# A Helical Minibinder Against Rhamnose Mutarotase

The target is a fungal rhamnose mutarotase, from Dikarya, and the chain shown may be a single domain of it.

Target sequence: MTDHQKNTSTPSREAKRVCQVITIKAKYLDEYKQIHANAWPGVLDGLRRSHIIDFSIHFMPSPPYPATPQSTKHAGGGERDADPIAGLLITTFEYLGDDLEGDMARLAEDEETRRWWKLTDGMQKSLIEGATGSQDGPWWYECEEVFRME

The binder is a 93-residue minibinder, starting from this sequence: MSNEGKTKAEQRLEEYMRKVEMAIKELEDFAEIAKGEFERKAKNLLENANKYGEEEVERRFEEYYEAYVERIAEIEEMFREDLKQAYEEYLAS

Computed backbone of the complex, before any changes:
């Protein structure tokens, strides 16, 4: 007769590690850094409620070589047509929940988070074709995890 | 108390007004951020003016001011689009 009393084993799970990338427009890079030095408390609370920890954003200048002006045949086309990219923003975080898609959907309904994304979406240009913003679908490109070691 | 909560028309108007209030708040907040960025850059430029020639200081200040004006124009356009969107949603609701 086997004694199974006091089995306290915890289900073994690796925390999901997310890595996402987006481009940032050169004219907003300084502002982007500055507002993250004073990120709104309600935005941080939203991330915590979404079971997100160890959240960071890194900037990689891209290209690492000087951008060659492609063509300026559309002089006077407006700022939307001439928004040079400064590089990549790389976000990583650990997710401790069990329904990331559901947690993100609930986060997208938080008004302070939506106001924050409206501010930051305008500074960024998505790598996802057809993307319109954080509130309407995928905005950051999710990178494939190739290797992890504890 | 009656079971006559707000009418559907009152609910639609209240939601429209809430969206207008949100748009106004965003305009104020985003404009304040833009102003702060300009002031920070201008302050840094003045603190380091001795490291640049007078022409370079003037050129950089003008660049910062023009970027600020452009940012304000972008924020104003965002506000106008928000108001238009809020009204269109009201009409469709």
């Amino acid at each position: 007769m086997t004694d199974h009393q006091k089995n306290t084993s915890t289900p073994s799970r690796e925390a999901k590690r997310v890595c996402q990338v987006i481009t940032i427009k050169a004219k907003y890079l300084d502002e982007y850094k500055q507002i993250h030095a004073n990120a709104w408390p309600g935005v941080l609370d939203g991330l915590r409620r979404s079971h997100i920890i160890d959240f960071s954003i890194h900037f990689m200048p891209s290209p690492p070589y000087p951008a060659t002006p492609q063509s300026t045949k559309h002089a006077g086309g407006g700022e939307r047509d001439a928004d040079p990219i400064a590089g990549l923003l790389i976000t990583t975080f650990e997710y401790l929940g069990d329904d990331l898609e559901g947690d993100m959907a609930r986060l997208a309904e938080d008004e302070e988070t939506r106001r924050w994304w409206k501010l930051t979406d305008g500074m960024q240009k998505s790598l996802i074709e057809g993307a319109t913003g954080s509130q309407d679908g995928p905005w950051w490109y999710e990178c494939e995890e190739v290797f992890r070691m504890e | 108390m009656s079971n006559e909560g707000k009418t559907k028309a009152e609910q639609r108007l209240e939601e429209y007004m809430r969206k207008v209030e949100m748009a106004i708040k965003e305009l104020e907040d985003f404009a304040e951020i833009a102003k702060g960025e300009f002031e920070r850059k201008a302050k840094n430029l003045l603190e380091n003016a001795n490291k640049y020639g007078e022409e370079e200081v003037e050129r950089r200040f003008e660049e910062y001011y023009e970027a600020y004006v452009e940012r304000i124009a972008e924020i104003e356009e965002m506000f106008r689009e928000d108001l238009k969107q809020a009204y269109e949603e009201y009409l469709a609701s």

The site is mostly helical. One stretch of the target presents Lys27, Tyr28, Asp30, Glu31, Gln34 and Ile35, another presents Glu111, Arg115, Lys118, Leu119 and Met123, and a loop supplies Trp40. Every structure and outcome here comes from prediction, and none from measurement.

## Trial 1: R40Q

Glutamine replaces Arg40 on the binder's first helix. The starting design has no reliably predicted position on the target, so the arginine has no assignable partners. The variant ranks worse and is dropped. Its placement is also uncertain, leaving no contacts to explain the loss.

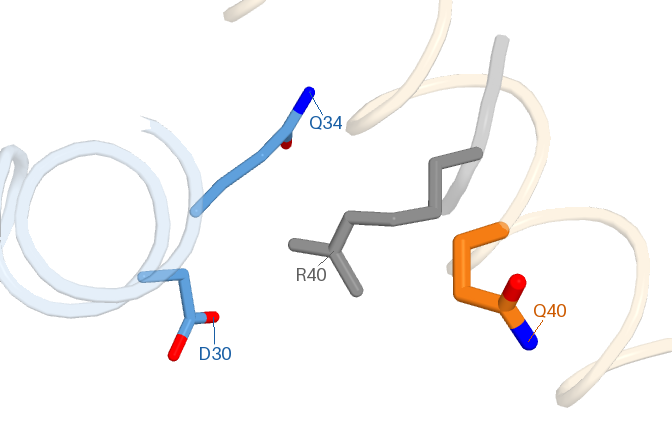
R40Q near target Asp30 and Gln34, with the old side chain gray, the new one orange and the target's residues blue. The close-ups each come from a single predicted structure, whose polar contacts are dashed; the description keeps to bonds found in a majority of the models.

## Trial 2: K41M

The neighbouring binder residue, Lys41, likewise without known partners, becomes an uncharged methionine. The predicted effect is negative, and the starting design stays. The model still cannot place the binder, so the cause is unclear.

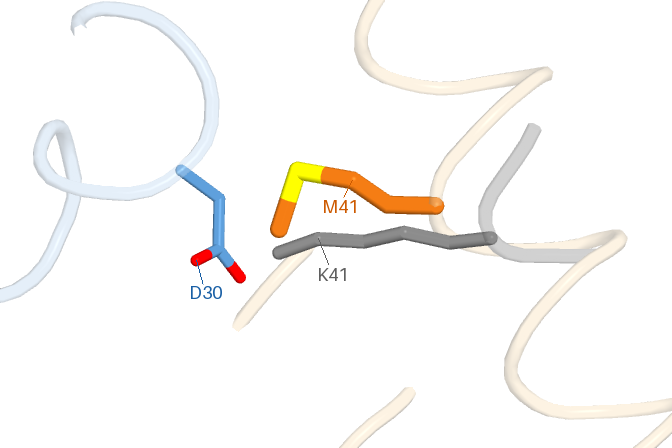
K41M beside target Asp30.

## Trial 3: E70K

This edit reverses the charge of Glu70 on the binder's second helix, whose contacts are undefined. The result is a predicted loss, so the glutamate remains. No dependable binding geometry emerges to suggest a reason.

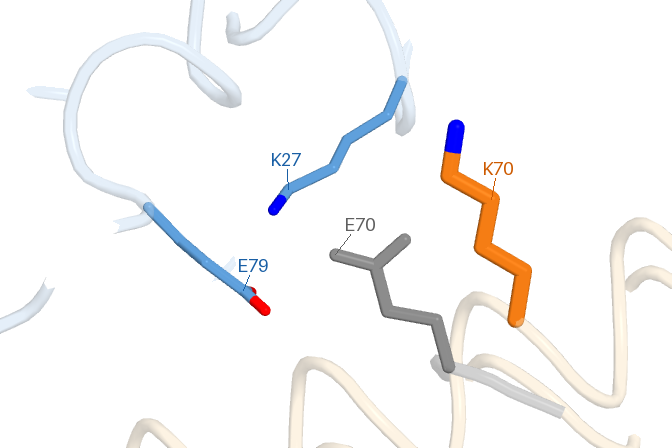
E70K with target Lys27 and Glu79.

## Trial 4: F30M

On the first helix of the still unplaced binder, Phe30 trades its aromatic ring for a flexible methionine. By the model, this variant is less likely to bind, and it is set aside. Its position too is unresolved, and the loss goes unexplained.

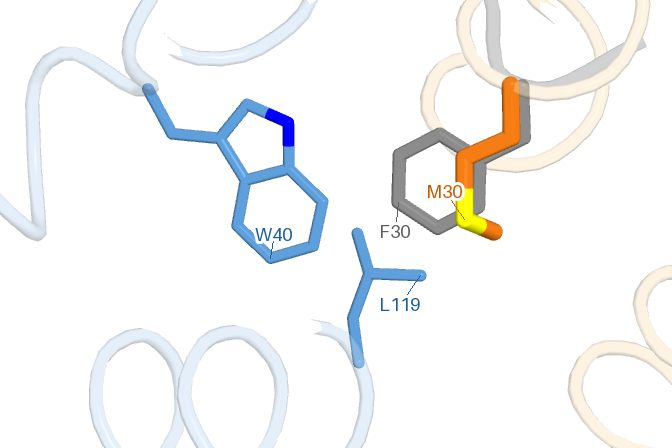
F30M near target Trp40 and Leu119, with the old binder laid onto the new pose.

## Trial 5: R18H, E37H and R40Y

Three charged residues along the binder's first helix, none with established partners, change together: Arg18 and Glu37 to histidine, and Arg40 to tyrosine. The variant ranks far better and becomes the best design so far.

The binder now takes a defined position. Its His18 hydrogen-bonds to target Glu111, its His37 lies against target Asp30 and Glu31 and hydrogen-bonds to Gln34, and its Tyr40 rests on that same glutamine. Removing a glutamate from beside an acidic patch may relieve repulsion, but no single edit can be given the credit.

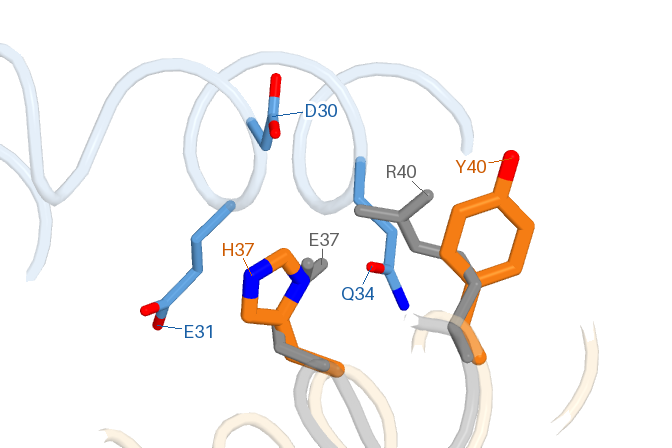
E37H and R40Y with target Asp30, Glu31 and Gln34.

## Trial 6: E74Y

Binder Glu74, on the second helix, forms a salt bridge with target Lys27 and a hydrogen bond with Tyr28. Exchanging it for tyrosine brings a predicted loss, and the edit is not kept.

The tyrosine instead lies against target Gly122 and hydrogen-bonds to its backbone. Binder Arg71 gains a hydrogen bond to the backbone of target Leu119, but binder Glu70 nears the like charge of target Asp83, and the first helix loses contacts with target Glu111 and Arg115. The new interactions probably fail to repay those given up.

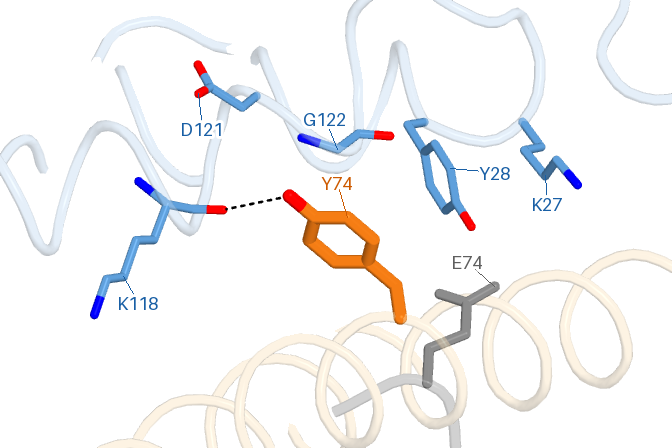
E74Y among target Lys27, Tyr28, Lys118, Asp121 and Gly122.

## Trial 7: H37T

Threonine replaces binder His37, which touches target Asp30 and Glu31 and hydrogen-bonds to Gln34. The predicted effect is positive, and the edit is carried forward.

Thr37 stays against the acidic pair without the hydrogen bond, and binder Lys41 now reaches target Asp30. Meanwhile binder Met22, Asp29 and Phe30 lose contact with target Glu111, Trp40 and Lys118, respectively. A more compact side chain may let this end of the helix settle closer, though the mixed changes give no clear explanation.

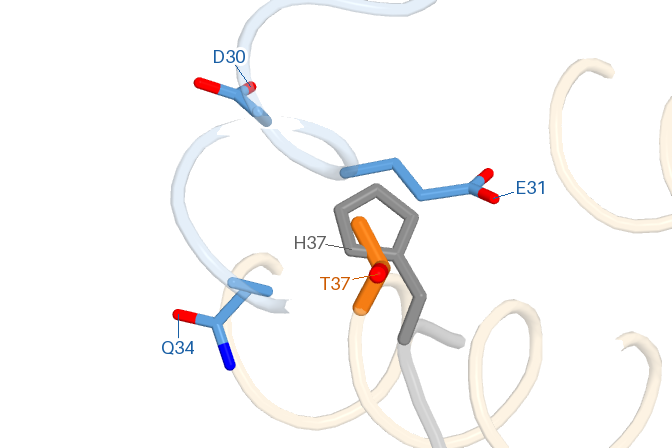
H37T facing target Asp30, Glu31 and Gln34.

## Trial 8: R71K

Arg71, on the binder's second helix, lies along target Tyr28 and forms a salt bridge with Glu31. With lysine in its place the design ranks far worse, so arginine stays.

The model can no longer position the binder reliably. Since the positive charge is preserved, the loss suggests a need for arginine's reach or its flat guanidinium group, which suits both aromatic rings and carboxylates.

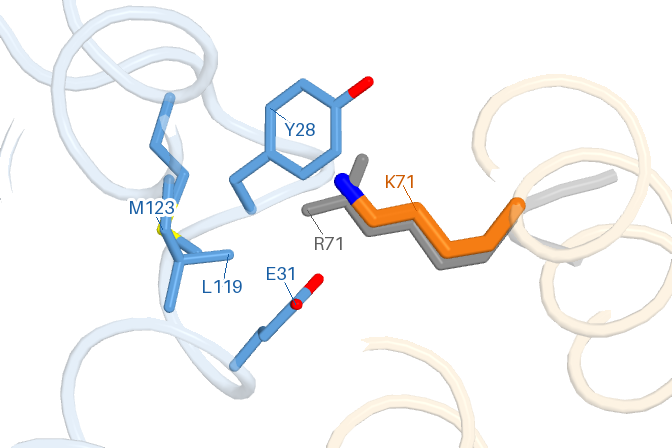
R71K with target Tyr28, Glu31, Leu119 and Met123.

## Trial 9: E26Q, T37R and Y40D

These edits all fall on the binder's first helix. Glu26, which lies against target Arg115 and forms a salt bridge with Lys118, becomes glutamine. Thr37, against target Asp30 and Glu31, becomes arginine, and Tyr40, against target Gln34, becomes aspartate. The predicted loss is large, and none of the edits is retained.

The binder's placement becomes uncertain. Lost charge at position 26, crowding at 37 and a new acid near the target's acidic patch are all plausible causes that this trial cannot separate.

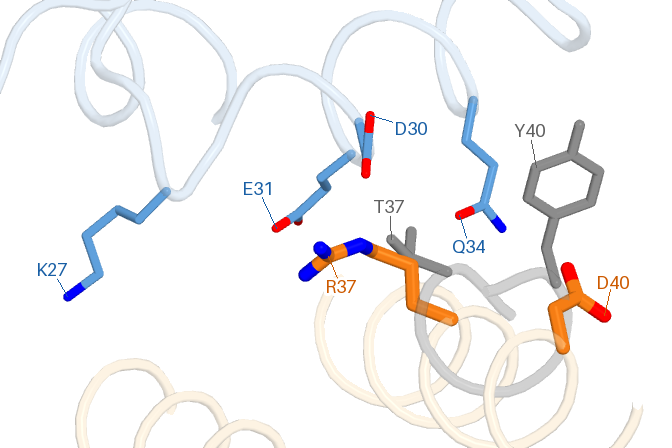
T37R and Y40D with target Lys27, Asp30, Glu31 and Gln34.

## Trial 10: E26D

Binder Glu26 touches target Arg115 and Lys118 but forms a salt bridge only with the lysine. Aspartate keeps the charge on a chain one methylene shorter. A large predicted gain follows, making this the best design so far.

Asp26 forms salt bridges with both Arg115 and Lys118. Binder Met22 also regains contact with target Glu111, as does binder Phe30 with target Lys118. The shorter chain probably holds its carboxylate where the basic residues can share it, while letting the helix sit more snugly.

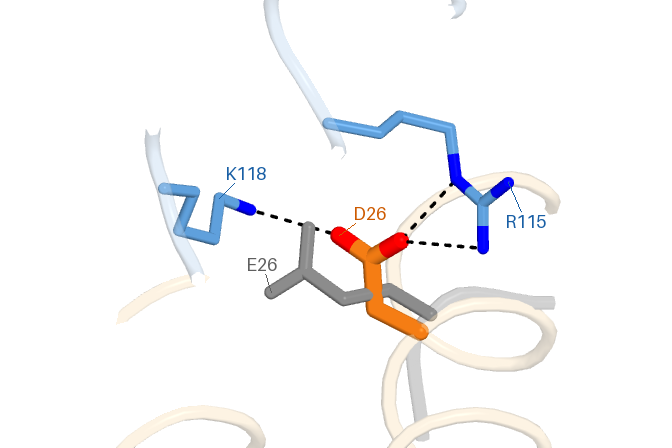
E26D beside target Arg115 and Lys118.

## Trial 11: R71H

Histidine takes the place of binder Arg71, the partner of target Tyr28 and Glu31. The model finds this variant far less likely to bind, and it is dropped.

His71 still rests on Tyr28, but offers Glu31 a hydrogen bond in place of the salt bridge, and binder Glu74 loses its packing against Tyr28. A short, mostly neutral ring apparently cannot stand in for a long cationic side chain.

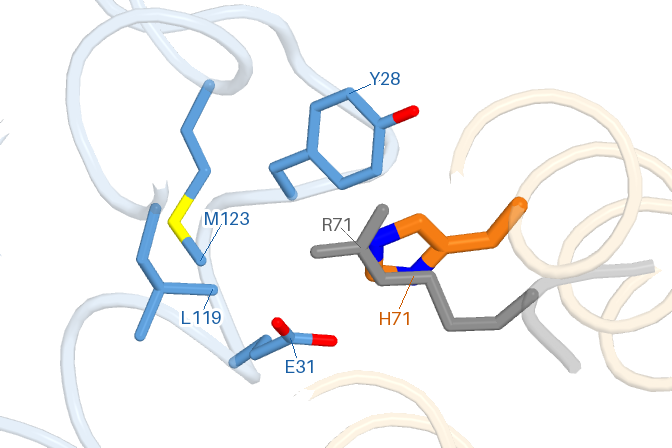
R71H with target Tyr28, Glu31, Leu119 and Met123.

## Trial 12: D26Q

Binder Asp26, paired with target Arg115 and Lys118, becomes the longer, neutral glutamine. The predicted effect is strongly negative, so aspartate stays.

Gln26 lies against Lys118 with no salt bridge, and the contacts that binder Met22 and Phe30 regain in trial 10 disappear. Taken with the glutamate result, this suggests that both charge and length matter here.

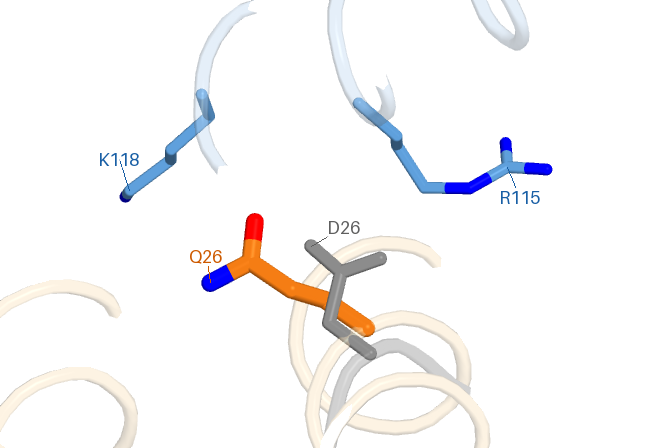
D26Q beside target Arg115 and Lys118.

## Trial 13: Y40N

Binder Tyr40, whose side chain rests on target Gln34, is changed to asparagine. The ranking is essentially unchanged, and the best design so far keeps its tyrosine.

Asn40 hydrogen-bonds to the same glutamine. A polar contact seems able to substitute for packing, so an aromatic ring is probably dispensable.

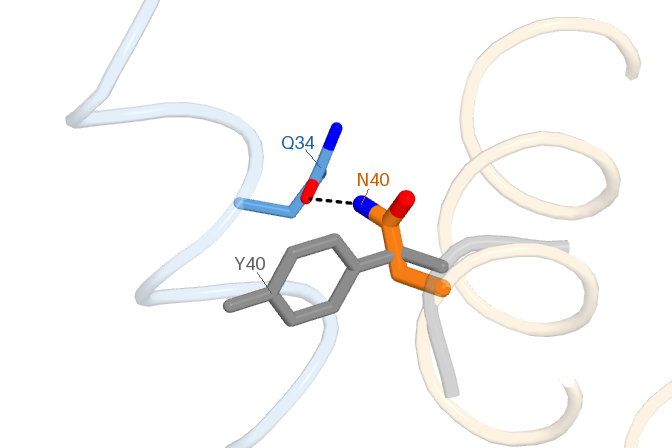
Y40N next to target Gln34.

## Trial 14: E74R

This edit reverses the charge of binder Glu74, which pairs with target Lys27 and both touches and hydrogen-bonds to Tyr28. The variant ranks worse and is not kept.

Arg74 only grazes Tyr28, and the salt bridge is gone. As with tyrosine at this position, the likely cost is the missing carboxylate, which can serve a lysine and a phenolic hydroxyl at once.

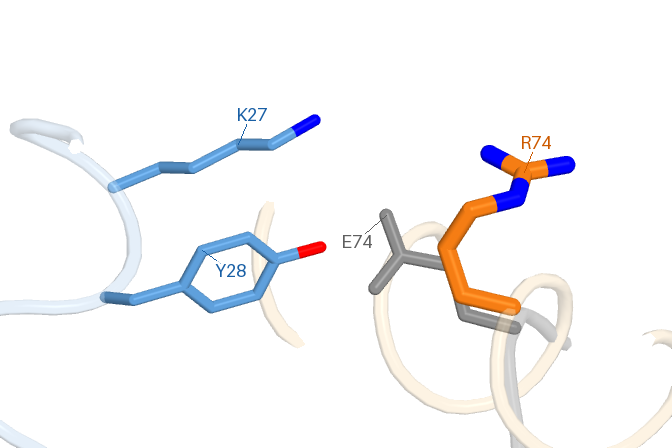
E74R with target Lys27 and Tyr28.

## Trial 15: R71E

Binder Arg71, lying on target Tyr28 and paired with Glu31, becomes glutamate. The outcome is a large predicted loss, and arginine is retained.

Glu71 still touches Tyr28 but puts a negative charge close to Glu31. Binder Thr37, Tyr40 and Glu74 lose their packing against target Asp30, Gln34 and Tyr28, respectively. Repulsion where there was attraction plausibly loosens this side of the interface.

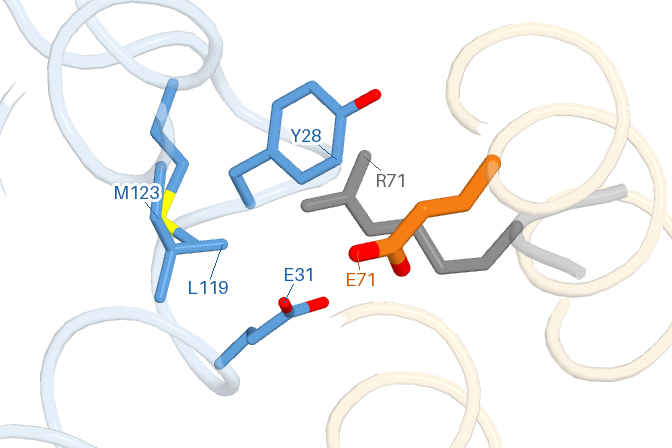
R71E with target Tyr28, Glu31, Leu119 and Met123.

## Trial 16: T37S

Binder Thr37 sits against target Asp30 and Glu31, and serine keeps its hydroxyl while removing its methyl group. The predicted effect is negative, so threonine remains.

Ser37 makes only glancing contact with target Glu31 and Gln34. The methyl group probably fills space that serine leaves empty, without the bulk of histidine.

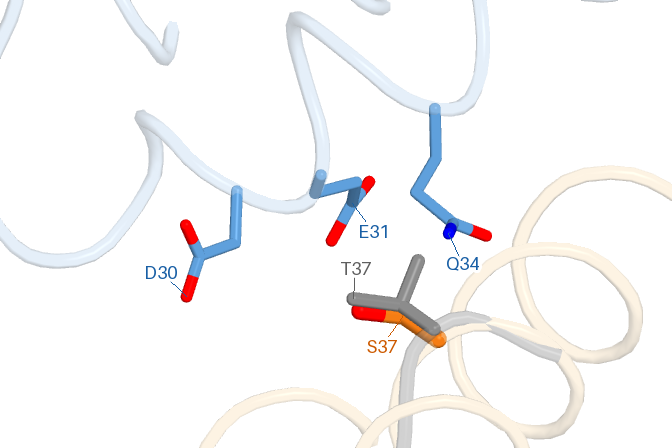
T37S facing target Asp30, Glu31 and Gln34.

## The final design

The best design overall comes from trial 10. It carries R18H, E26D, E37T and R40Y, ranks far better than the start, and has a confidently predicted interface.

Final sequence: MSNEGKTKAEQRLEEYMHKVEMAIKDLEDFAEIAKGTFEYKAKNLLENANKYGEEEVERRFEEYYEAYVERIAEIEEMFREDLKQAYEEYLAS

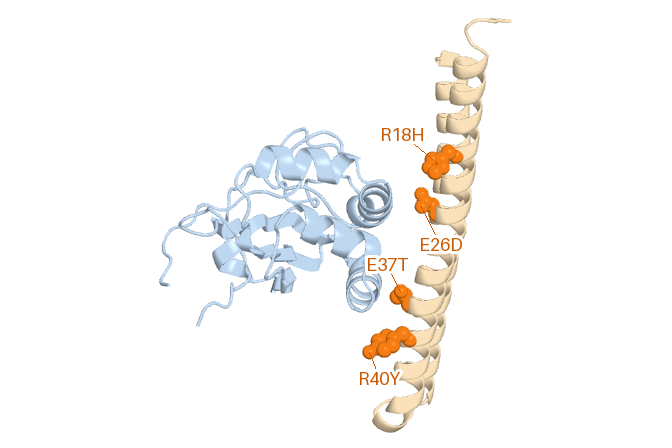
The whole final complex, with the target pale blue, the binder pale orange and the side chains that differ from the start as orange spheres.

## What this target wants from a binder

The predictions favor complementary charges on side chains of suitable length and shape, most clearly at binder positions 26 and 71. Position 26 does best with aspartate, facing target Arg115 and Lys118, while glutamate and glutamine rank far lower. Position 71 calls for arginine against target Tyr28 and Glu31, and lysine, histidine and glutamate each bring a large predicted loss.

At binder position 74, glutamate is favored over tyrosine or arginine as the partner of target Lys27 and Tyr28. Position 37 prefers threonine to the larger histidine or the smaller serine against target Asp30 and Glu31. Position 40 is more tolerant, with tyrosine and asparagine serving target Gln34 about equally.

Other modelled contacts are not tested singly in a well-placed binder. Binder Phe30 meets target Trp40, Lys118 and Leu119, and binder Ile33 meets target Glu31 and Ile35, supplying nonpolar packing. Binder His18 and Met22 lie against target Glu111. Binder Asp29, Lys41, Glu70 and Asp82 form salt bridges with target Arg115, Asp30, Lys27 and Lys118, respectively.

The predictions argue against neutralizing or reversing a paired charge, and against placing an acid beside target Glu31. They also warn against treating residues of the same charge as interchangeable, since one methylene at position 26, or an amine in place of a guanidinium at 71, makes a large difference to predicted binding.